# Designing a minibinder against RimM

The binder covers a broad surface of the bacterial ribosome maturation factor RimM, made up of exposed strand edges, acidic loops and a hydrophobic patch that runs into a proline-rich stretch near the C terminus. Its 64 residues reach across this surface with two short strands, a helix and long loops.

Target sequence: MEKSKLVVIGEVVKPHGIRGEFSVESHADSPRLFAVGARLGLRGKNRPERFVTVRSCRPHQGRLLLTIEGVEDRDAAEALRGLEVVVPPEALPELPDDEIYLHEIVGFACVLPDGTPVGELEAFMDSPGQDLWLIRAPDGREILFPAHDESVLEIDEEQRRIVIDPPPGLLEL

Starting binder: RRIRLRRLGTWTDEESAEVLPEVRRMRAELRELAAEGRSPRELLQRATARRWRPGSSGLDWLFR

The predicted pose of the binder on its target:
Amino acid sequence: MEKSKLVVIGEVVKPHGIRGEFSVESHADSPRLFAVGARLGLRGKNRPERFVTVRSCRPHQGRLLLTIEGVEDRDAAEALRGLEVVVPPEALPELPDDEIYLHEIVGFACVLPDGTPVGELEAFMDSPGQDLWLIRAPDGREILFPAHDESVLEIDEEQRRIVIDPPPGLLEL
Amino acid sequence: RRIRLRRLGTWTDEESAEVLPEVRRMRAELRELAAEGRSPRELLQRATARRWRPGSSGLDWLFR
């Protein structure tokens, strides 16, 4: 029930060293989410998430190195590989009025500037060099939309609507 | 909330030529995973704490 409401803030990549440190790829802008004492959920495909307490966190080569209570050697850290790091939405920092978390806009209707419907925003693709949004058209087609501040013209949380400006030729693919 | 931009231009031919090949490649990857009956979870994220705001440095916050 609550699993669909947890928000991913990172992913465990690999162990680091022999004392239980592990590397995390952060998806969040704020390091406070990973601060000492923070409660983080570790979630895998075949297991219920479990919440753990951060014991240490330090930046390293564009990622974060964490230790958590109860994970003190490399074998224990290896068991964490590939897990998602999740938090309840309430743990996320409040944003300024002109910002929104991406997880909040899943399900929004995407339309062209003239109001023509395109589809529903379903997911986000993490791609080097270009961030793509998966928009599902009413006929079931997948539209991978290159999202940036010139192609996303408006996000209206109350109407649950996004106005987009796709490159010529995209909708025909 | 309502986040809005004033758009002064549209996609140039050069910008489209840079992005459409990547879109085609990623679509093919998604379709390959689906044909194998595999979850595309490695490529897709639905519940992410990434932020969006208009007027930031283009795509920077989308790639964090």

All structures and outcomes here come from computation, and none from measurement. Each mutant is made from the best design so far and compared with it.

## The second strand and the loop before the helix

Changing binder Arg51 to Lys gives an about equally good predicted binder, so the starting design stays. In the second strand, either side chain lies against target Leu95 and Tyr101 and forms salt bridges with Asp29 and Glu99. Both offer an aliphatic stem with a positive tip, which probably explains the tolerance.

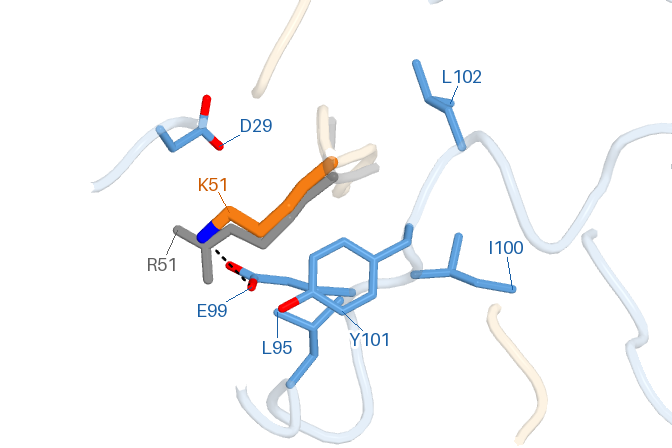
Arg51 to Lys, with the old side chain in gray, the new one in orange and target residues, including Asp29, Glu99 and Tyr101, in blue. These views use one predicted model apiece and draw its polar contacts as dashes; the description keeps to bonds found in a majority of the models.

Trp11 to Ile, in the loop before the binder's helix, also leaves predicted binding about level and is not kept. Tryptophan rests against target Pro146, His148 and Pro166 through Pro168, and hydrogen bonds to the Asp165 backbone. The mutant cannot be placed reliably, so it is unclear whether isoleucine replaces any of this.

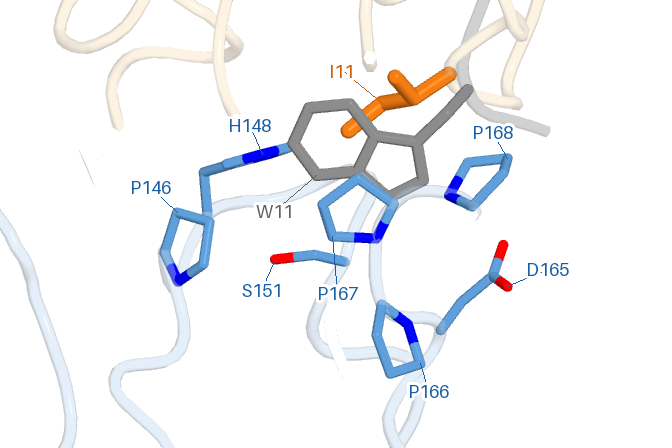
Trp11 to Ile beside target Pro146, His148 and Asp165 through Pro168.

## The helix on the hydrophobic patch

Together, Met26 to Ser and Arg31 to Leu in the binder's helix make a poorer predicted binder. Methionine covers target Met125 and Leu132, while arginine only grazes Glu142. Serine may be too small to provide that cover, but the mutant's placement is uncertain and either substitution could be responsible.

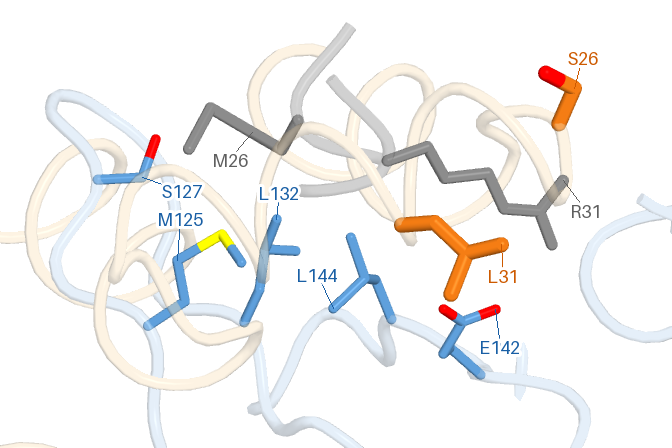
Met26 to Ser and Arg31 to Leu, overlaid on the earlier pose near target Met125, Leu132 and Glu142.

Met26 to Arg yields a far better predicted binder and is carried forward. Arginine still lies against target Met125 and Leu132, presumably using its long stem. Elsewhere, binder Trp61 replaces Leu59 against target His148, but the contact changes do not readily explain so large a gain.

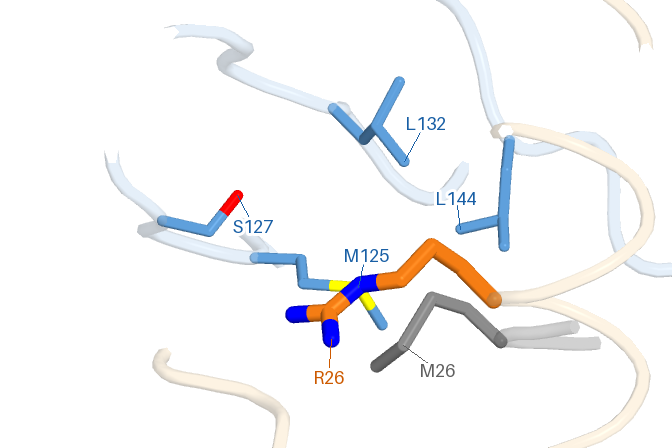
Met26 to Arg among target Met125, Ser127, Leu132 and Leu144.

With Val23 to Trp in the helix and Gly58 to Tyr in the C-terminal loop, the design becomes a far poorer predicted binder. Valine sits against target Leu144 and Leu170, whereas the glycine has no consistent partner. An indole might crowd the valine's site, though a double mutant with no dependable pose cannot establish that.

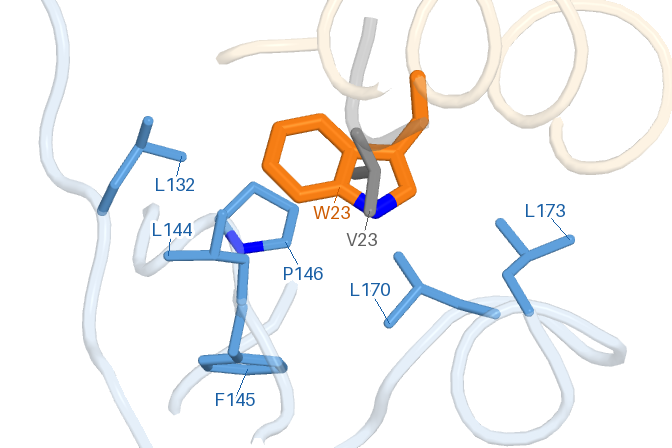
Val23 to Trp near target Leu144, Pro146 and Leu170.

## The strand edges and their acidic neighbours

Replacing binder Arg51 with Asn produces a poorer predicted binder. Asparagine still touches target Leu95 and Tyr101, but makes neutral hydrogen bonds to Asp29 and Glu99 in place of salt bridges. Since lysine is tolerated, positive charge on a long side chain seems to be what counts.

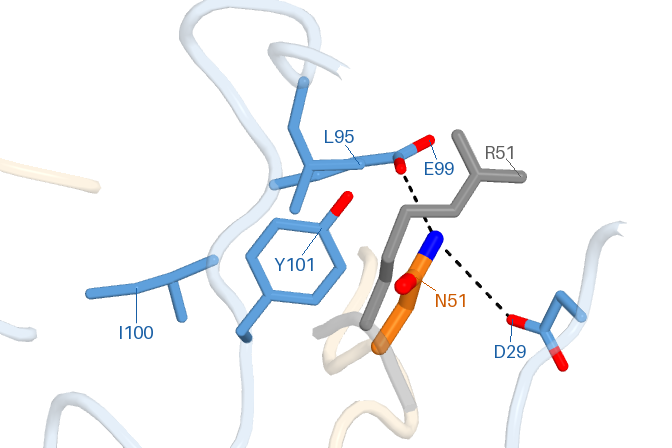
Arg51 to Asn with target Asp29, Leu95, Glu99 and Tyr101.

The mutant combining Leu5 to Thr and Ala34 to Leu is a better predicted binder, and both substitutions are kept. Just after the binder's first strand, threonine preserves the backbone pairing with target Leu153, shifts its packing from Val152 to Leu153, and adds a hydrogen bond to the Asp149 backbone. Helix position 34 makes no lasting target contact with either side chain. That points toward threonine, although this pair alone cannot assign the credit.

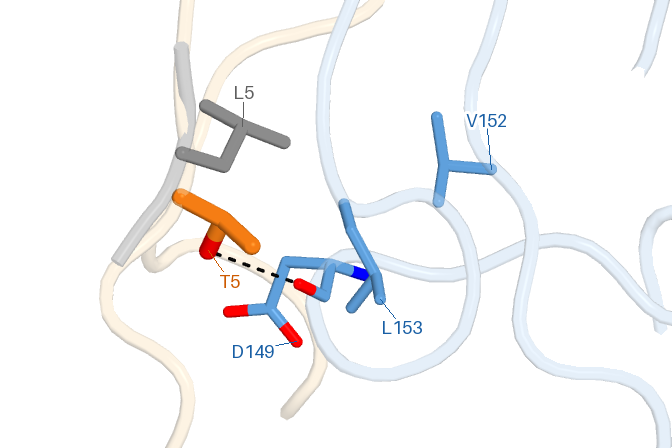
Leu5 to Thr beside target Asp149, Val152 and Leu153.

Thr48 to Ser, in the long loop after the binder's helix, gives a poorer predicted binder. The backbone hydrogen bond to target His103 survives, but packing against Leu102 and Phe124 disappears. Threonine's methyl group, which serine lacks, probably fills a small hydrophobic space there.

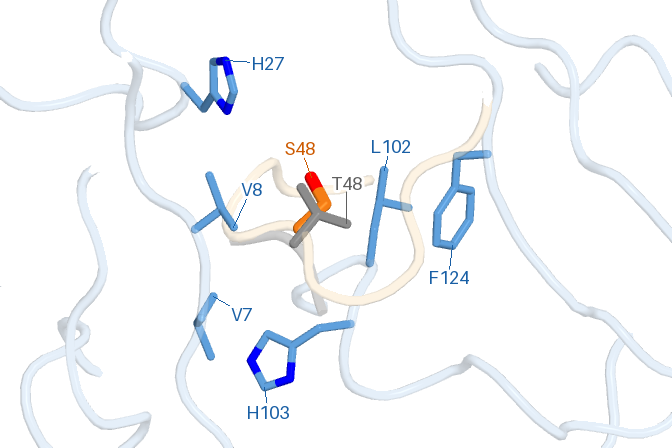
Thr48 to Ser near target Leu102, His103 and Phe124.

In the same loop, Gln45 to Pro also makes a poorer predicted binder. Glutamine hydrogen bonds to target Glu84 and pairs its backbone with that of Phe124. Proline loses both interactions and leans on target Val8 instead. With a constrained ring and no amide hydrogen, it is probably ill suited to pairing along this strand edge.

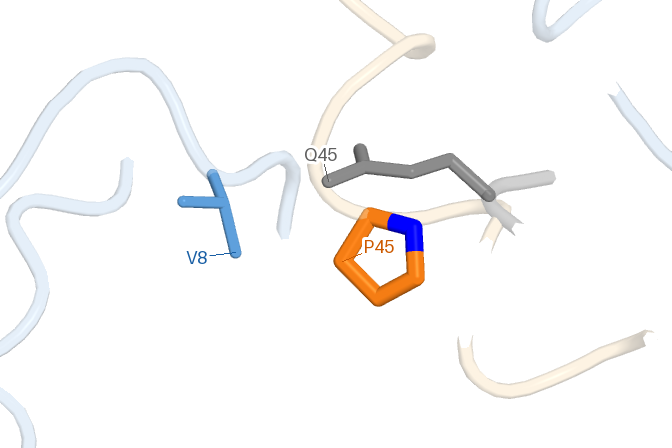
Gln45 to Pro beside target Val8, with the earlier binder overlaid on the new pose.

## The hydrophobic patch and the proline-rich stretch

Leu20 to Phe in the helix, together with Leu44 to His in the long loop, results in a far poorer predicted binder. Phenylalanine retains contact with target Pro167 and Leu170 and adds Gly169. The more polar histidine stays on target Ala123 but trades Met125 and Leu134 for Phe124, and neighbouring binder Gln45 loses its backbone pairing. Binder Val19 and Val23 also lose some packing, so the damage could arise at either site.

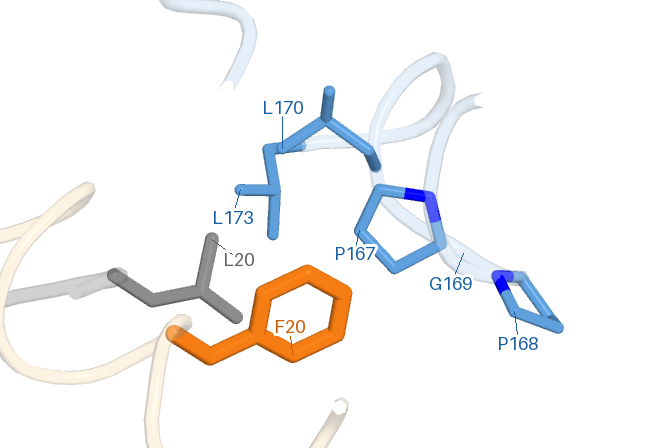
Leu20 to Phe against target Pro167, Gly169 and Leu170.

Reverting Arg26 to Met makes a far poorer predicted binder, confirming the modelled preference for arginine at this helix position. Both side chains again cover target Met125 and Leu132, so those contacts do not explain the difference. The binder's long loop does lose hydrogen bonds to target Glu84 and Glu122, which hints at a wider effect on how it sits.

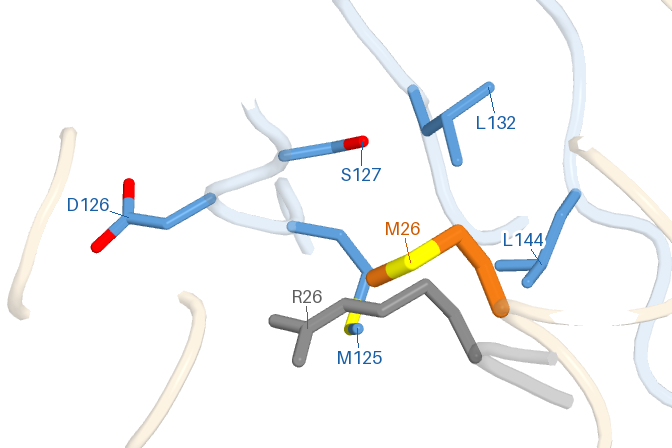
Arg26 to Met near target Met125, Asp126, Ser127 and Leu132.

When binder Trp11 changes to Met, the result is a poorer predicted binder. Methionine keeps only the contact with target His148, giving up the prolines and the hydrogen bond to Asp165. A flat indole suits proline rings, and its loss plausibly matters here. Still, the level result for isoleucine, in an earlier design and with an uncertain pose, cautions against calling tryptophan essential.

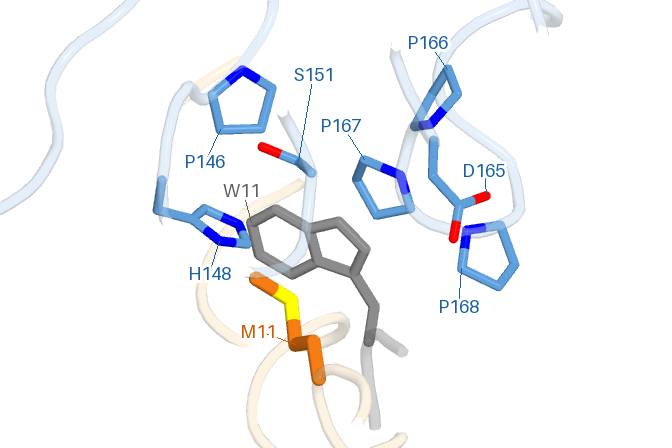
Trp11 to Met beside target His148, Asp165 and the neighbouring prolines.

## The binder's loops along the target's strands

Gln45 to Ser gives a comparable predicted binder, and glutamine stays. Serine drops the hydrogen bond to target Glu84 but preserves the backbone pairing with Phe124. Set beside the proline mutant, this suggests that the main chain matters more than the side chain at this position.

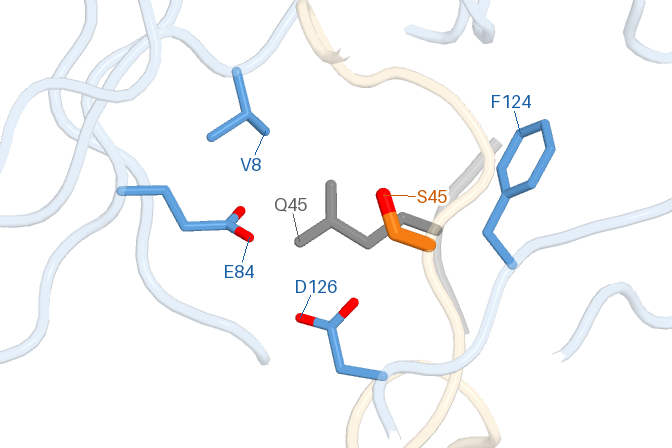
Gln45 to Ser with target Val8, Glu84, Phe124 and Asp126.

The loop substitutions Leu8 to Arg and Gly58 to Val together leave predicted binding essentially unchanged, and neither is kept. Binder position 8 only brushes target Glu150 in either form. Valine gains packing against target His148 and Glu150, plus a hydrogen bond from its backbone to Glu150. Losses elsewhere, including the salt bridge from binder Arg31 to target Glu142, may offset these gains.

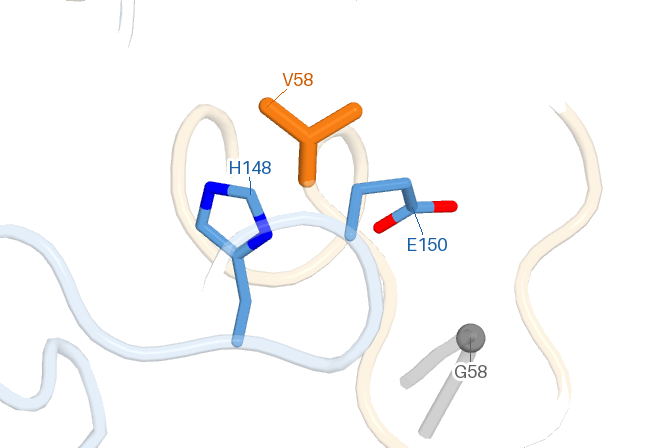
Gly58 to Val near target His148 and Glu150, with the earlier binder overlaid on the new pose.

Pairing Leu44 to Tyr with Gly55 to Ala yields a poorer predicted binder. Tyrosine keeps leucine's contacts with target Ala123 and Met125 but misses Leu134. Alanine, in the binder's C-terminal loop, retains the backbone hydrogen bond to target Asp149 and adds packing there. Histidine at position 44 also missed Leu134, so leucine may fit better than a ring, but neither replacement is tested alone.

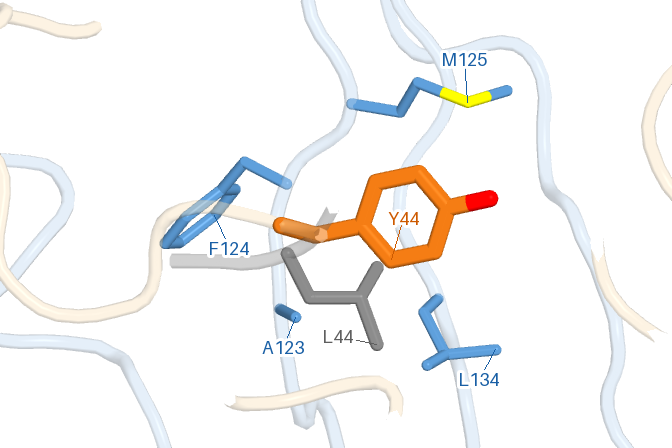
Leu44 to Tyr among target Ala123, Phe124, Met125 and Leu134.

Returning Thr5 to Leu, with binder Leu34 still in place, gives a far poorer predicted binder. Leucine touches target Leu153, but the hydrogen bonds to the Asp149 and Leu153 backbones are gone. This isolates threonine's contribution and suggests that the site favors a small side chain whose hydroxyl can satisfy exposed backbone.

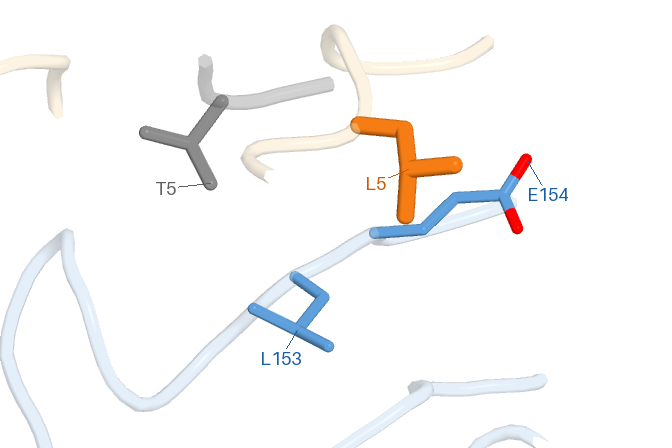
Thr5 to Leu beside target Leu153 and Glu154, with the earlier binder overlaid on the new pose.

Pro54 to Ala, just past the second strand, makes a better predicted binder and becomes part of the best design so far. Proline only skims target Asp98 and Asp149, whereas alanine forms a backbone hydrogen bond with Asp98. Nearby, binder Trp52 gains packing against target Trp133 and a hydrogen bond to the His148 backbone. Removing the ring frees an amide hydrogen, which probably lets the strand pairing extend.

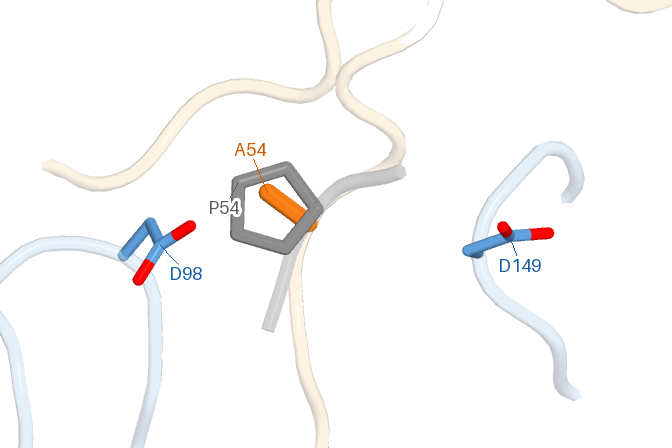
Pro54 to Ala near target Asp98 and Asp149.

Glu42 to Asn, in the binder's long loop, produces a poorer predicted binder. Neither side chain holds a persistent contact with the target. The substitution removes a negative charge, and binder Ala49 and Arg51 lose packing against target Ile9 and Asp29 respectively, but the contacts offer no direct explanation.

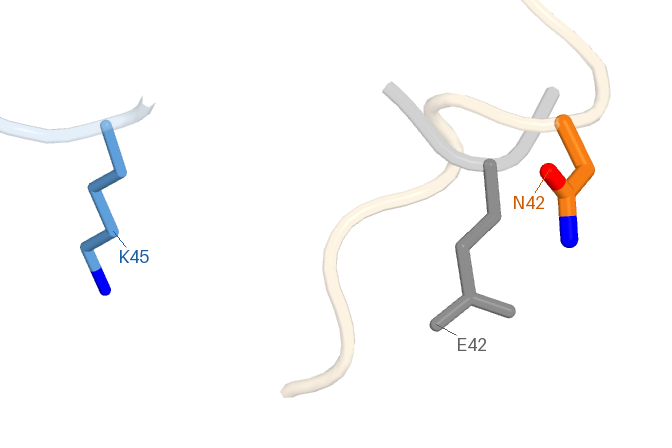
Glu42 to Asn, shown with target Lys45.

Combining Thr5 to Leu with Thr48 to Ser gives a far poorer predicted binder, in keeping with their separate effects. Leucine retains the backbone pairing with target Leu153 this time, but again lacks the hydrogen bond to Asp149. Serine touches target Val8 and gives up threonine's contacts with Leu102, His103 and Phe124.

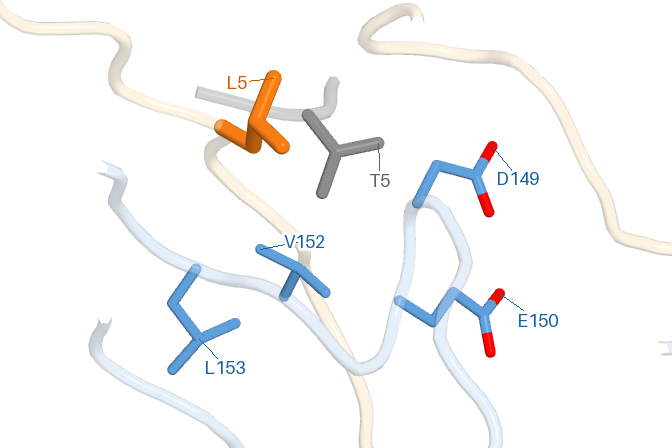
Thr5 to Leu with target Asp149, Glu150, Val152 and Leu153.

## The interface as a whole

The best design overall carries Leu5 to Thr, Met26 to Arg, Ala34 to Leu and Pro54 to Ala. It is a far better predicted binder than the starting design, and its interface is modelled with confidence.

Final binder: RRIRTRRLGTWTDEESAEVLPEVRRRRAELRELLAEGRSPRELLQRATARRWRAGSSGLDWLFR

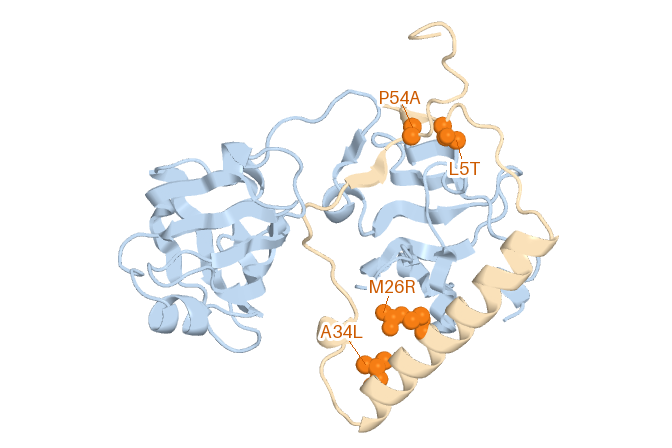
The final complex, with the target in pale blue, the binder in pale orange and the side chains that differ from the start as orange spheres.

The predictions favor a binder that pairs its backbone with RimM's exposed edges. Binder positions 1, 3 and 5 follow target Glu157, Ile155 and Leu153, while the stretch from 43 to 55 pairs with target residues including Val8, Asp98, Ile100 and Phe124. Along these segments, the preferred side chains are threonine at 5, apparently for its hydroxyl, threonine at 48, apparently for its methyl, and arginine or lysine at 51 to meet target Asp29 and Glu99.

On the helix, the strongest modelled preference is for arginine at 26, which in the final complex covers target Met125 and Leu132 while hydrogen bonding to Ser127 and the Asp126 backbone. Tryptophan at 11 is the best-supported partner for the target's prolines, and glutamate at 42 is favored over asparagine for unclear reasons. Aliphatic side chains at 20, 23 and 44 look safer than aromatic ones, although that evidence comes only from double mutants. The predictions argue against proline at 45 or 54, where the backbone can pair with the target, and against leucine at 5, serine at 48 or a short neutral side chain at 51.